# Side-chain swaps in a nanobody modelled against a bacterial YhcG N-terminal domain

The starting design was a nanobody (VHH), modelled with all three CDR loops against a largely helical surface of a bacterial YhcG N-terminal domain-containing protein. No binder here was made or assayed; all structures and binding effects are predictions.

Target sequence: MDKRFIDIIQLIKYSRINAIKVVNTELINLYWNIGEHISKKIELAEWGDSVVSELAKYIQQNEPDIKGFSDKNLWRMKQFYEIYKGFPNLSTLLREIG

Starting nanobody: QVQLQESGGGLVQAGGSLRLSCAASGSISNIISMGWYRQAPGKQRELVAAIILGEIPAYANSVKGRFTISRDNAANTVYLQMNSLKPEDTAVYYCNVFVLDDDGEIAEYWGQGTQVTVSS

Here is the predicted structure of the unmutated complex.
């Protein structure tokens, strides 16, 4: 390891790790809110099961550069919300970090 | 690519205690939730307890007040302290983790399970 550059390398590593953590926290909050929306629409019979696949296609067509909104991942967002929706402290905490 | 290692199961008399451990390794930089499910013979697998976002405990009603989930972030390990055990707690206990991978996809992983048997 070149001693002349240690401080700069540490700055790069620290900043990249922190930036990744902030982005991931915001994604989890977004995924919770999307999962809640899907869950409620299906529960109220406003959406059929095929609507989730149509949503995934619509997002891909309109936002082709973003990742994480496949049919499979949208169903995972719904699953995650439904497992934990009965714990009200979680909903409040997620809103505060978003 | 996450591996989960459970330990701490066994045989105990009613009223006794056990402590389960689950250590996570591999690509674990962003754990969303980590915790425990159980499955008794002839029953569906059910959530027992989890820690969400490393801070928020969640408990099934049947174990609330008797079980405590805790976390050691340095070891990426969660513990389930099971007190006042009852025969109906007899089940295989599975560690479960949800992670956010590098592509923004939610991934779910399961341990192999550890048997807990509570005799009357």
């Amino acid at each position: 390891m070149d001693k002349r550059f240690i401080d700069i390398i540490q700055l790069i590593k620290y900043s990249r790790i922190n930036a990744i953590k902030v982005v991931n926290t915001e994604l989890i909050n977004l995924y919770w809110n999307i999962g809640e929306h899907i869950s409620k629409k299906i529960e109220l019979a406003e959406w059929g099961d095929s609507v989730v696949s149509e949503l995934a296609k619509y997002i891909q067509q309109n936002e082709p550069d973003i990742k994480g909104f496949s049919d499979k991942n949208l169903w995972r967002m719904k699953q995650f919300y439904e497992i934990y929706k009965g714990f009200p402290n979680l909903s409040t905490l997620l809103r505060e970090i978003g | 690519q996450v591996q989960l290692q459970e330990s701490g199961g066994g045989l105990v008399q009613a009223g006794g205690s056990l402590r389960l451990s689950c250590a996570a390794s591999g690509s674990i930089s962003n754990i969303i939730s980590m915790g425990w499910y159980r499955q008794a013979p002839g029953k569906q697998r059910e959530l027992v307890a989890a820690i969400i976002l490393g801070e928020i405990p969640a408990y099934a009603n049947s174990v609330k007040g008797r079980f405590t989930i805790s976390r050691d972030n340095a070891a990426n390990t969660v513990y389930l302290q099971m007190n006042s055990l009852k025969p109906e707690d007899t089940a295989v206990y599975y560690c479960n983790v949800f992670v956010l991978d590098d592509d923004g996809e939610i991934a779910e992983y399961w341990g192999q399970g550890t048997q807990v048997t509570v005799s009357s």

Numbering is sequential along each chain. CDR1 lay against target Asn24, Ile28, Phe80 and Tyr84, while CDR2 covered a hydrophobic patch including target Phe87, Leu90 and Leu93. CDR3 packed around target Tyr31 and made polar contacts with target Ser70, Asn73 and Arg76. Each round modified the best design so far, termed the parent.

## 1. Ser33 to Thr and Ile56 to Leu

This variant was predicted to bind about as well as the parent, which was retained. In CDR1, Thr33 preserved serine's hydrogen bond and packing with target Tyr84, as its hydroxyl would allow. In CDR2, Leu56 stayed on target Leu93 but exchanged Leu90 for Pro88.

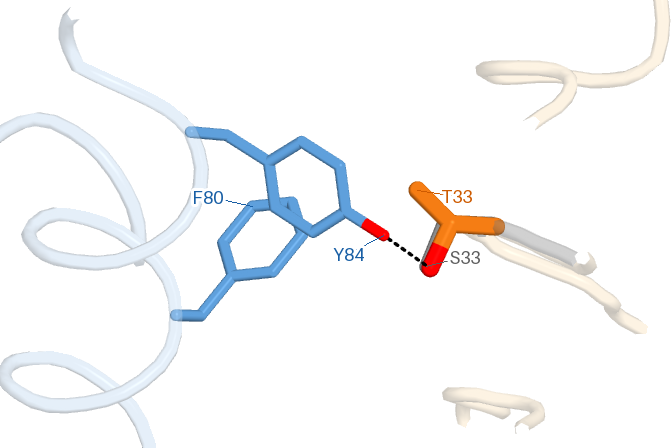
Ser33 to Thr near target Phe80 and Tyr84, with the old side chain gray, the new one orange and target residues blue. These views use one predicted model apiece and draw its polar contacts as dashes; the discussion ignores those that don't recur across predictions.

## 2. Ile56 to Leu

Given this swap alone, the model expected essentially unaltered binding, and the parent stood. Leu56 packed against target Asn89 and Leu90 instead of Leu90 and Leu93, apparently an even trade between similarly sized side chains in this setting.

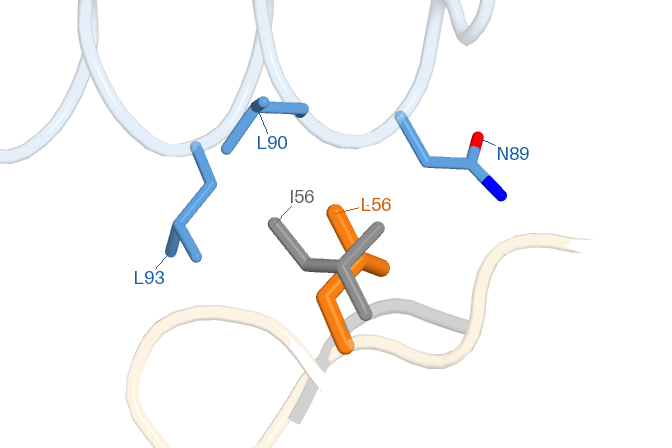
Ile56 to Leu near target Asn89, Leu90 and Leu93.

## 3. Glu55 to Arg and Gly104 to Asn

The predicted consequence was strengthened binding, and both swaps were carried forward. In CDR2, Glu55 had lacked a stable contact, whereas the longer Arg55 reached target Ile97. In CDR3, Asn104 kept glycine's backbone hydrogen bonds to target Tyr31 and Asn73 and added packing against Leu27. Either addition could have contributed.

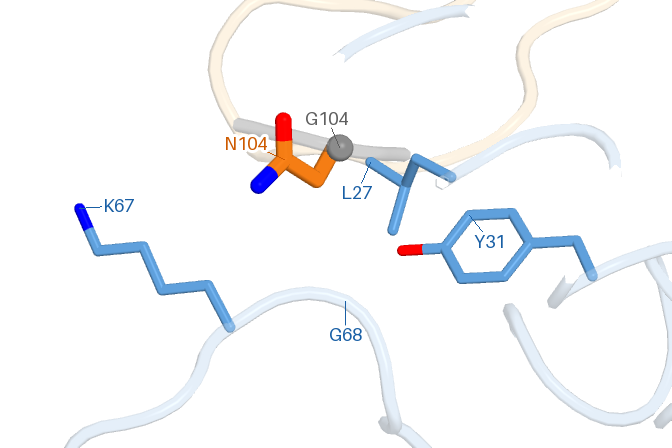
Gly104 to Asn near target Leu27, Tyr31, Lys67 and Gly68.

## 4. Tyr59 to Val and Glu105 to Thr

This variant bound about as strongly as the parent in the model and was not adopted. Binder residue 59 only grazed target Phe87 in either form. Thr105 still packed against target Asn73 but lost glutamate's hydrogen bond to Ser70, suggesting that this bond was dispensable here.

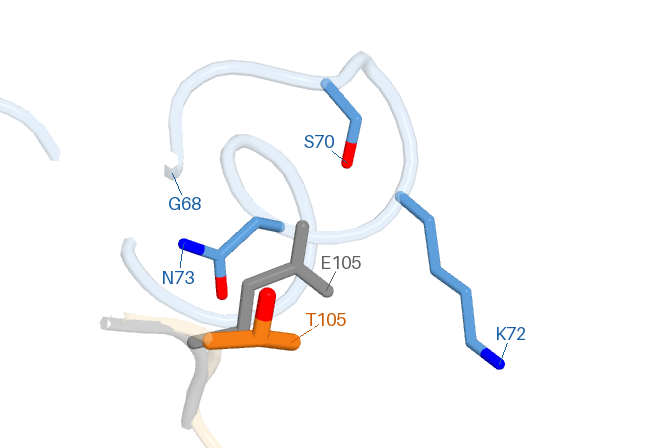
Glu105 to Thr near target Gly68, Ser70, Lys72 and Asn73.

## 5. Ile52 to Val and Ala58 to Gly

With these CDR2 swaps, predicted affinity rose, and the variant became the parent. Val52 retained contact with target Tyr84 and Leu90, Gly58 largely gave up alanine's packing on target Phe87, and binder Ile106 gained target Phe80. Smaller side chains may have let the nanobody settle differently, though neither swap was tried alone.

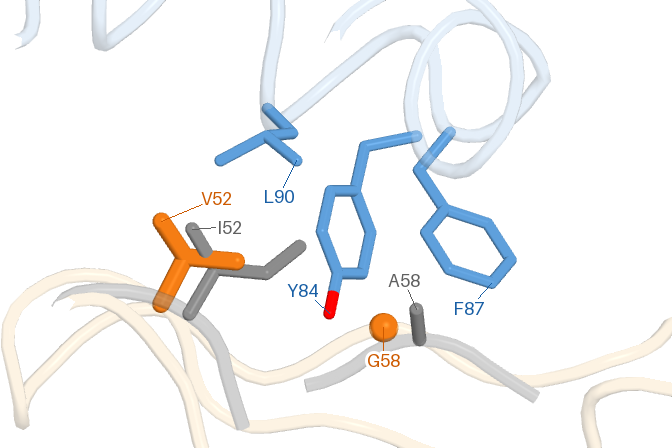
Ile52 to Val and Ala58 to Gly near target Tyr84, Phe87 and Leu90.

## 6. Asp102 to Arg and Asp103 to Pro

Against the parent, this variant was predicted to bind far more weakly and was discarded. Both CDR3 aspartates had brushed target Lys67, and neither replacement held a stable contact. Binder Glu105 also lost its bond to target Ser70, and binder Ile106 left target Phe80. Reversed charge near a lysine, or proline's backbone constraint, may have displaced the loop.

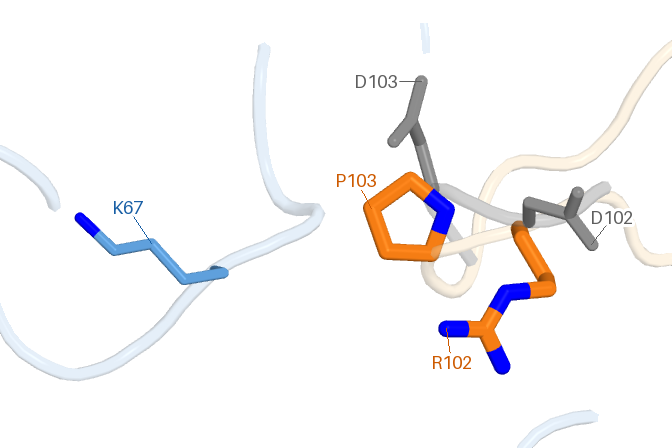
Asp102 to Arg and Asp103 to Pro near target Lys67.

## 7. Asn104 to Phe and Ile106 to Val

This variant was likely to bind much less avidly, so the parent remained. Phe104 reached target Lys67 but lost the backbone hydrogen bond to Asn73. The shorter Val106 gained a backbone bond to target Arg76 while losing Met77 and Phe80. A new salt bridge between binder Asp103 and target Lys67 evidently did not compensate.

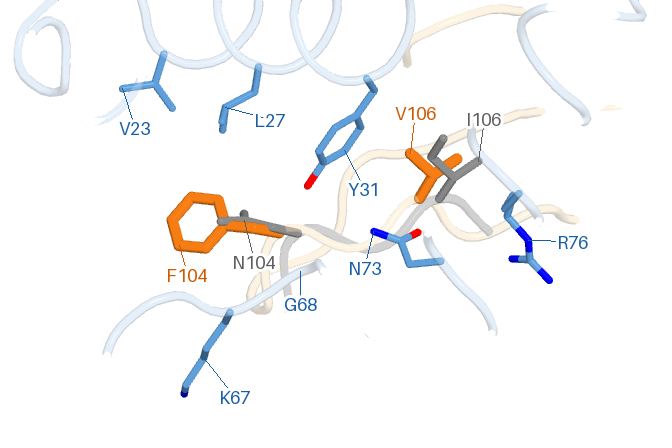
Asn104 to Phe and Ile106 to Val near target Leu27, Tyr31, Lys67, Asn73 and Arg76.

## 8. Ser33 to Thr and Asp103 to Glu

The model expected diminished binding, and the pair was dropped. Thr33 kept the hydrogen bond to target Tyr84 and added packing against Phe80. Glu103, like aspartate, only skimmed target Lys67 and Gly68. These contacts did not explain the decline.

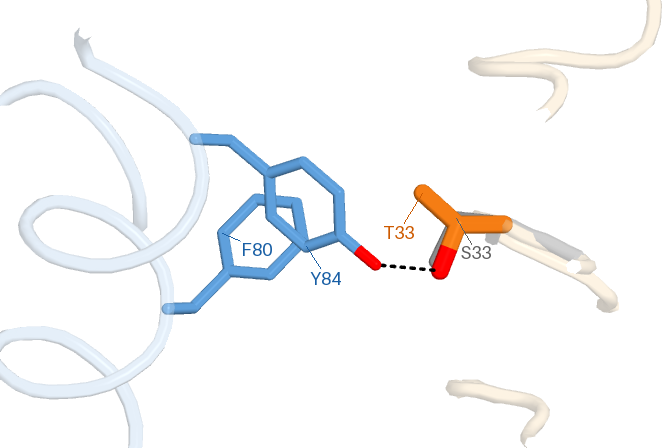
Ser33 to Thr near target Phe80 and Tyr84.

## 9. Phe98 to Tyr and Leu100 to Tyr

Weakened binding was the computed result, leaving the parent in place. In CDR3, Tyr98 exchanged target Ile83 for Phe80, and Tyr100 added hydrogen bonds to the backbone of target Asn24 and Ile28. However, binder Asn30 and Asn104 lost their bonds to target Asn24 and Asn73, respectively. Accommodating larger, more polar side chains may have disturbed neighboring contacts.

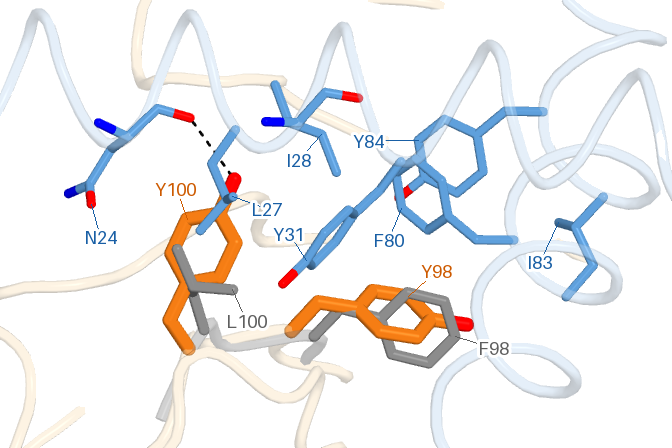
Phe98 to Tyr and Leu100 to Tyr near target Asn24, Ile28, Tyr31, Phe80 and Tyr84.

## 10. Ser33 to Leu and Gly58 to Tyr

In the model, this variant bound far less strongly than the parent and was set aside. Leu33, lacking a hydroxyl, could not hydrogen-bond to target Tyr84, although binder Tyr37 now did. Tyr58 packed against target Leu90 and Leu93, while binder Val52 lost both Tyr84 and Leu90 of the target. The added bulk plausibly pushed CDR2 out of position.

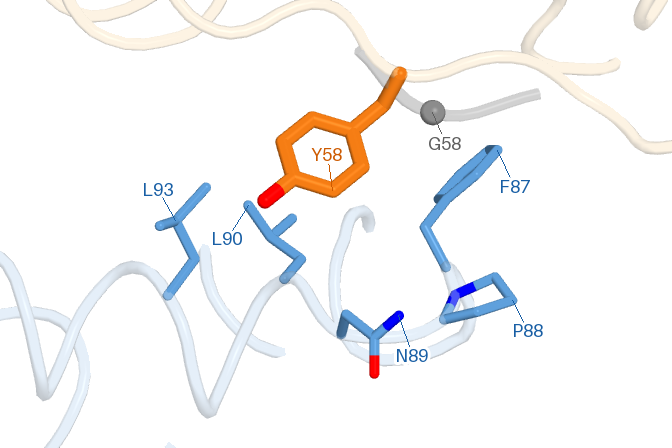
Gly58 to Tyr near target Phe87, Leu90 and Leu93.

## 11. Gly58 to Asn and Leu100 to Ile

Predicted affinity fell, and neither swap was kept. Asn58 restored packing against target Phe87, and Ile100 exchanged target Asn24 for Ile28. Binder Ile106 lost the contact with target Phe80 that had appeared in round 5, consistent with, but not proof of, a preference for glycine at binder position 58.

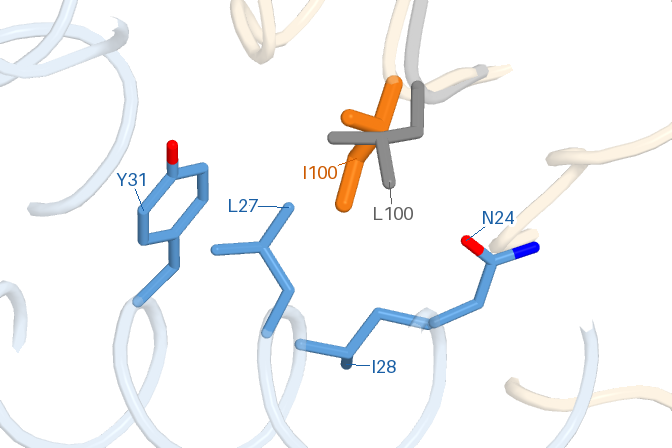
Leu100 to Ile near target Asn24, Leu27, Ile28 and Tyr31.

## 12. Val52 to Tyr and Phe98 to Val

Relative to the parent, the variant was expected to bind more weakly and was not pursued. Tyr52 added target Phe87, but Val98 touched only target Phe80 in place of Ile83 and Tyr84. Binder Ser33 and Ala50 also stopped packing against target Tyr84. The redistributed bulk probably fitted this aromatic surface less well.

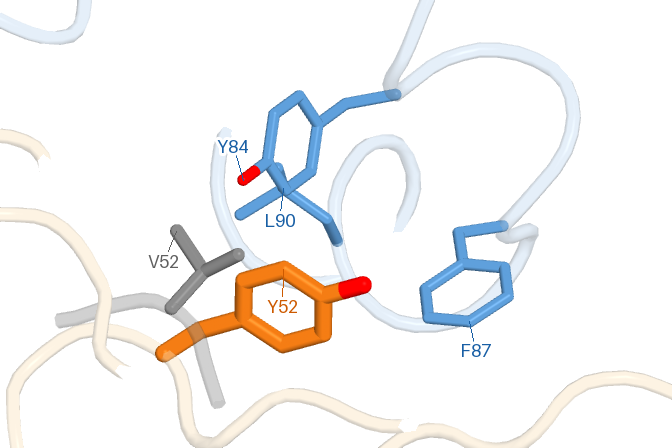
Val52 to Tyr near target Tyr84, Phe87 and Leu90.

## 13. Ile31 to Val

This variant was likely to bind about as well as the parent, which stayed. Neither side chain at this CDR1 position held a lasting target contact, so removing a methyl group presumably mattered little.

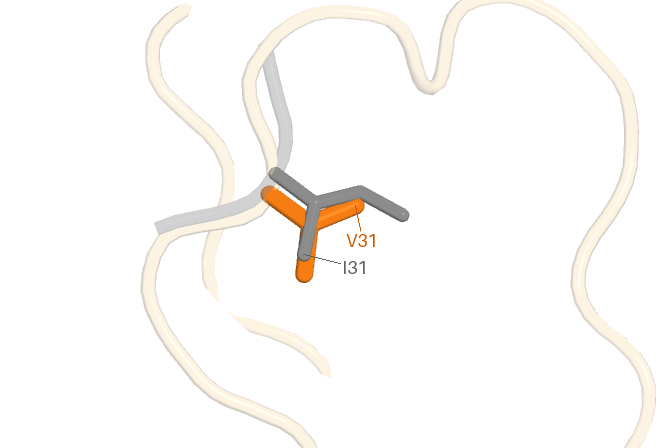
Ile31 to Val, with no target residue close enough to be drawn.

## 14. Ile56 to Leu

The model expected improved binding, and this variant became the parent. Leu56 packed against target Asn89 and Leu94 instead of Leu90 and Leu93. Binder Gly54 gained a backbone-to-backbone hydrogen bond with target Leu94, and binder Leu53 reached target Asn24 and Thr25, although some packing on target Phe80 and Tyr84 was lost. The same swap had been neutral in round 2, so its benefit probably depended on swaps adopted since, three of them in CDR2.

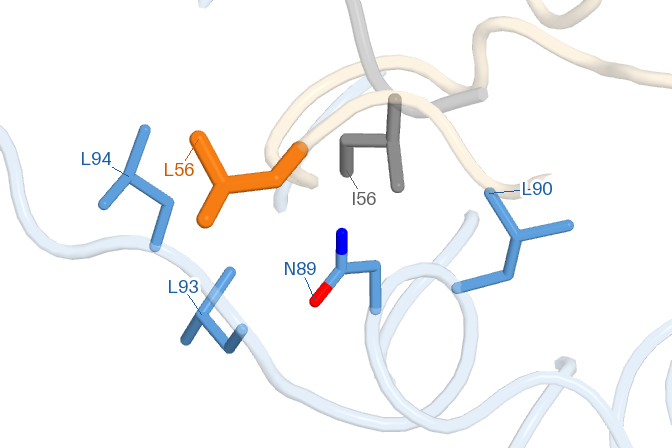
Ile56 to Leu near target Asn89, Leu90, Leu93 and Leu94.

## 15. Tyr59 to His and Asp102 to Gly

The predicted effect was weakened binding, and the parent was kept. His59 remained marginal to target Phe87, and Gly102 preserved the backbone hydrogen bond to target Lys67. Elsewhere, binder Gly54 and Arg55 lost their bonds to target Leu94 and Asn29, respectively. The swapped residues' own contacts did not account for this shift.

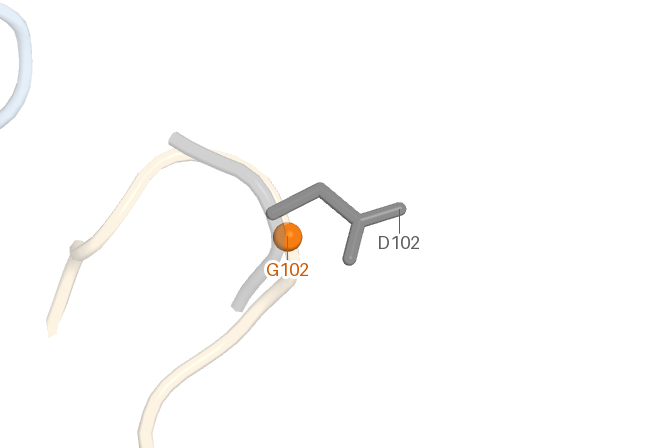
Asp102 to Gly, with no target residue close enough to be drawn.

## 16. Arg55 to Phe and Glu105 to Ser

This variant was modelled as binding far less strongly and was rejected. Arg55 had come to hydrogen-bond with target Asn29 and the Leu90 backbone; Phe55 offered only packing, against target Trp32, Leu90 and Leu93. Ser105 lost target Gly68 and Ser70 and scarcely reached Asn73. Since threonine had been tolerated at binder position 105, losing arginine was the likelier cause, though this was not isolated.

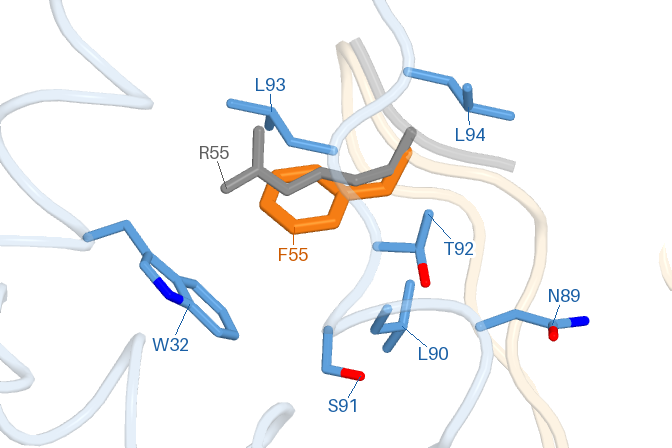
Arg55 to Phe near target Trp32, Leu90 and Leu93.

## 17. Phe98 to Leu and Ala107 to Leu

Predicted affinity held steady, and the parent was retained. Leu98 kept target Phe80 but lost Ile83 and Tyr84, while binder residue 107 made no stable contact in either form. New packing by binder Leu47 and Ala60, on target Ile83 and Phe87 respectively, may have offset the loss.

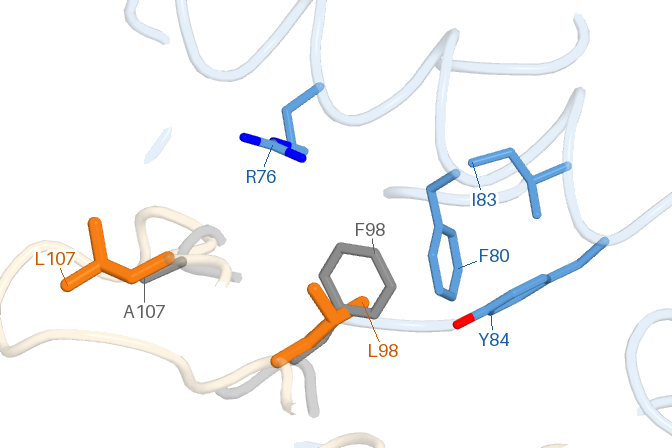
Phe98 to Leu and Ala107 to Leu near target Arg76, Phe80, Ile83 and Tyr84.

## The final design and the target's preferences

The best design came from round 14 and carried Ile52 to Val, Glu55 to Arg, Ile56 to Leu, Ala58 to Gly and Gly104 to Asn. It was predicted, with a confidently modelled interface, to bind far better than the starting design.

Final nanobody: QVQLQESGGGLVQAGGSLRLSCAASGSISNIISMGWYRQAPGKQRELVAAIVLGRLPGYANSVKGRFTISRDNAANTVYLQMNSLKPEDTAVYYCNVFVLDDDNEIAEYWGQGTQVTVSS

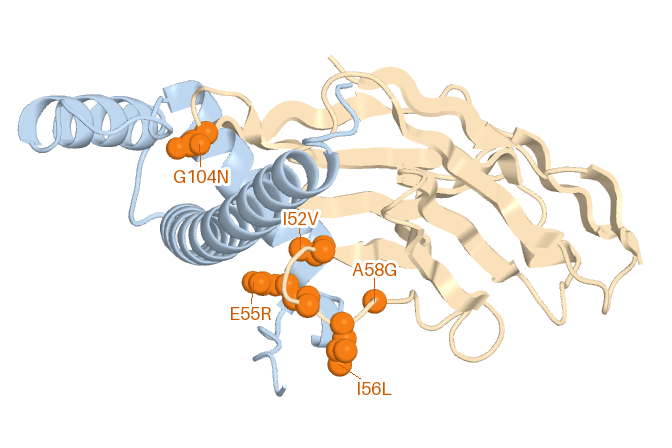
The final complex, with the target pale blue, the binder pale orange and side chains differing from the start as orange spheres.

The predictions favored a CDR2 with compact Val52 and Gly58, Leu56 against target Asn89 and Leu94, and Arg55 donating hydrogen bonds to target Asn29 and the Leu90 backbone. In CDR1, a small hydroxyl side chain at position 33 suited target Tyr84.

In CDR3, they favored hydrophobic Phe98 or leucine against target Phe80, with Leu100 and Ile106 around target Tyr31. Binder Asp102, Asp103 and Asn104 anchored the loop through backbone bonds to target Lys67, Gly68 and Tyr31, respectively. Binder positions 31 and 107 tolerated the swaps tried.

Most swaps came in pairs, so individual penalties remained uncertain. With that caveat, the predictions argued against aromatic bulk at binder positions 52, 55, 58, 100 and 104, against shortening Ile106, and against replacing the aspartates facing target Lys67.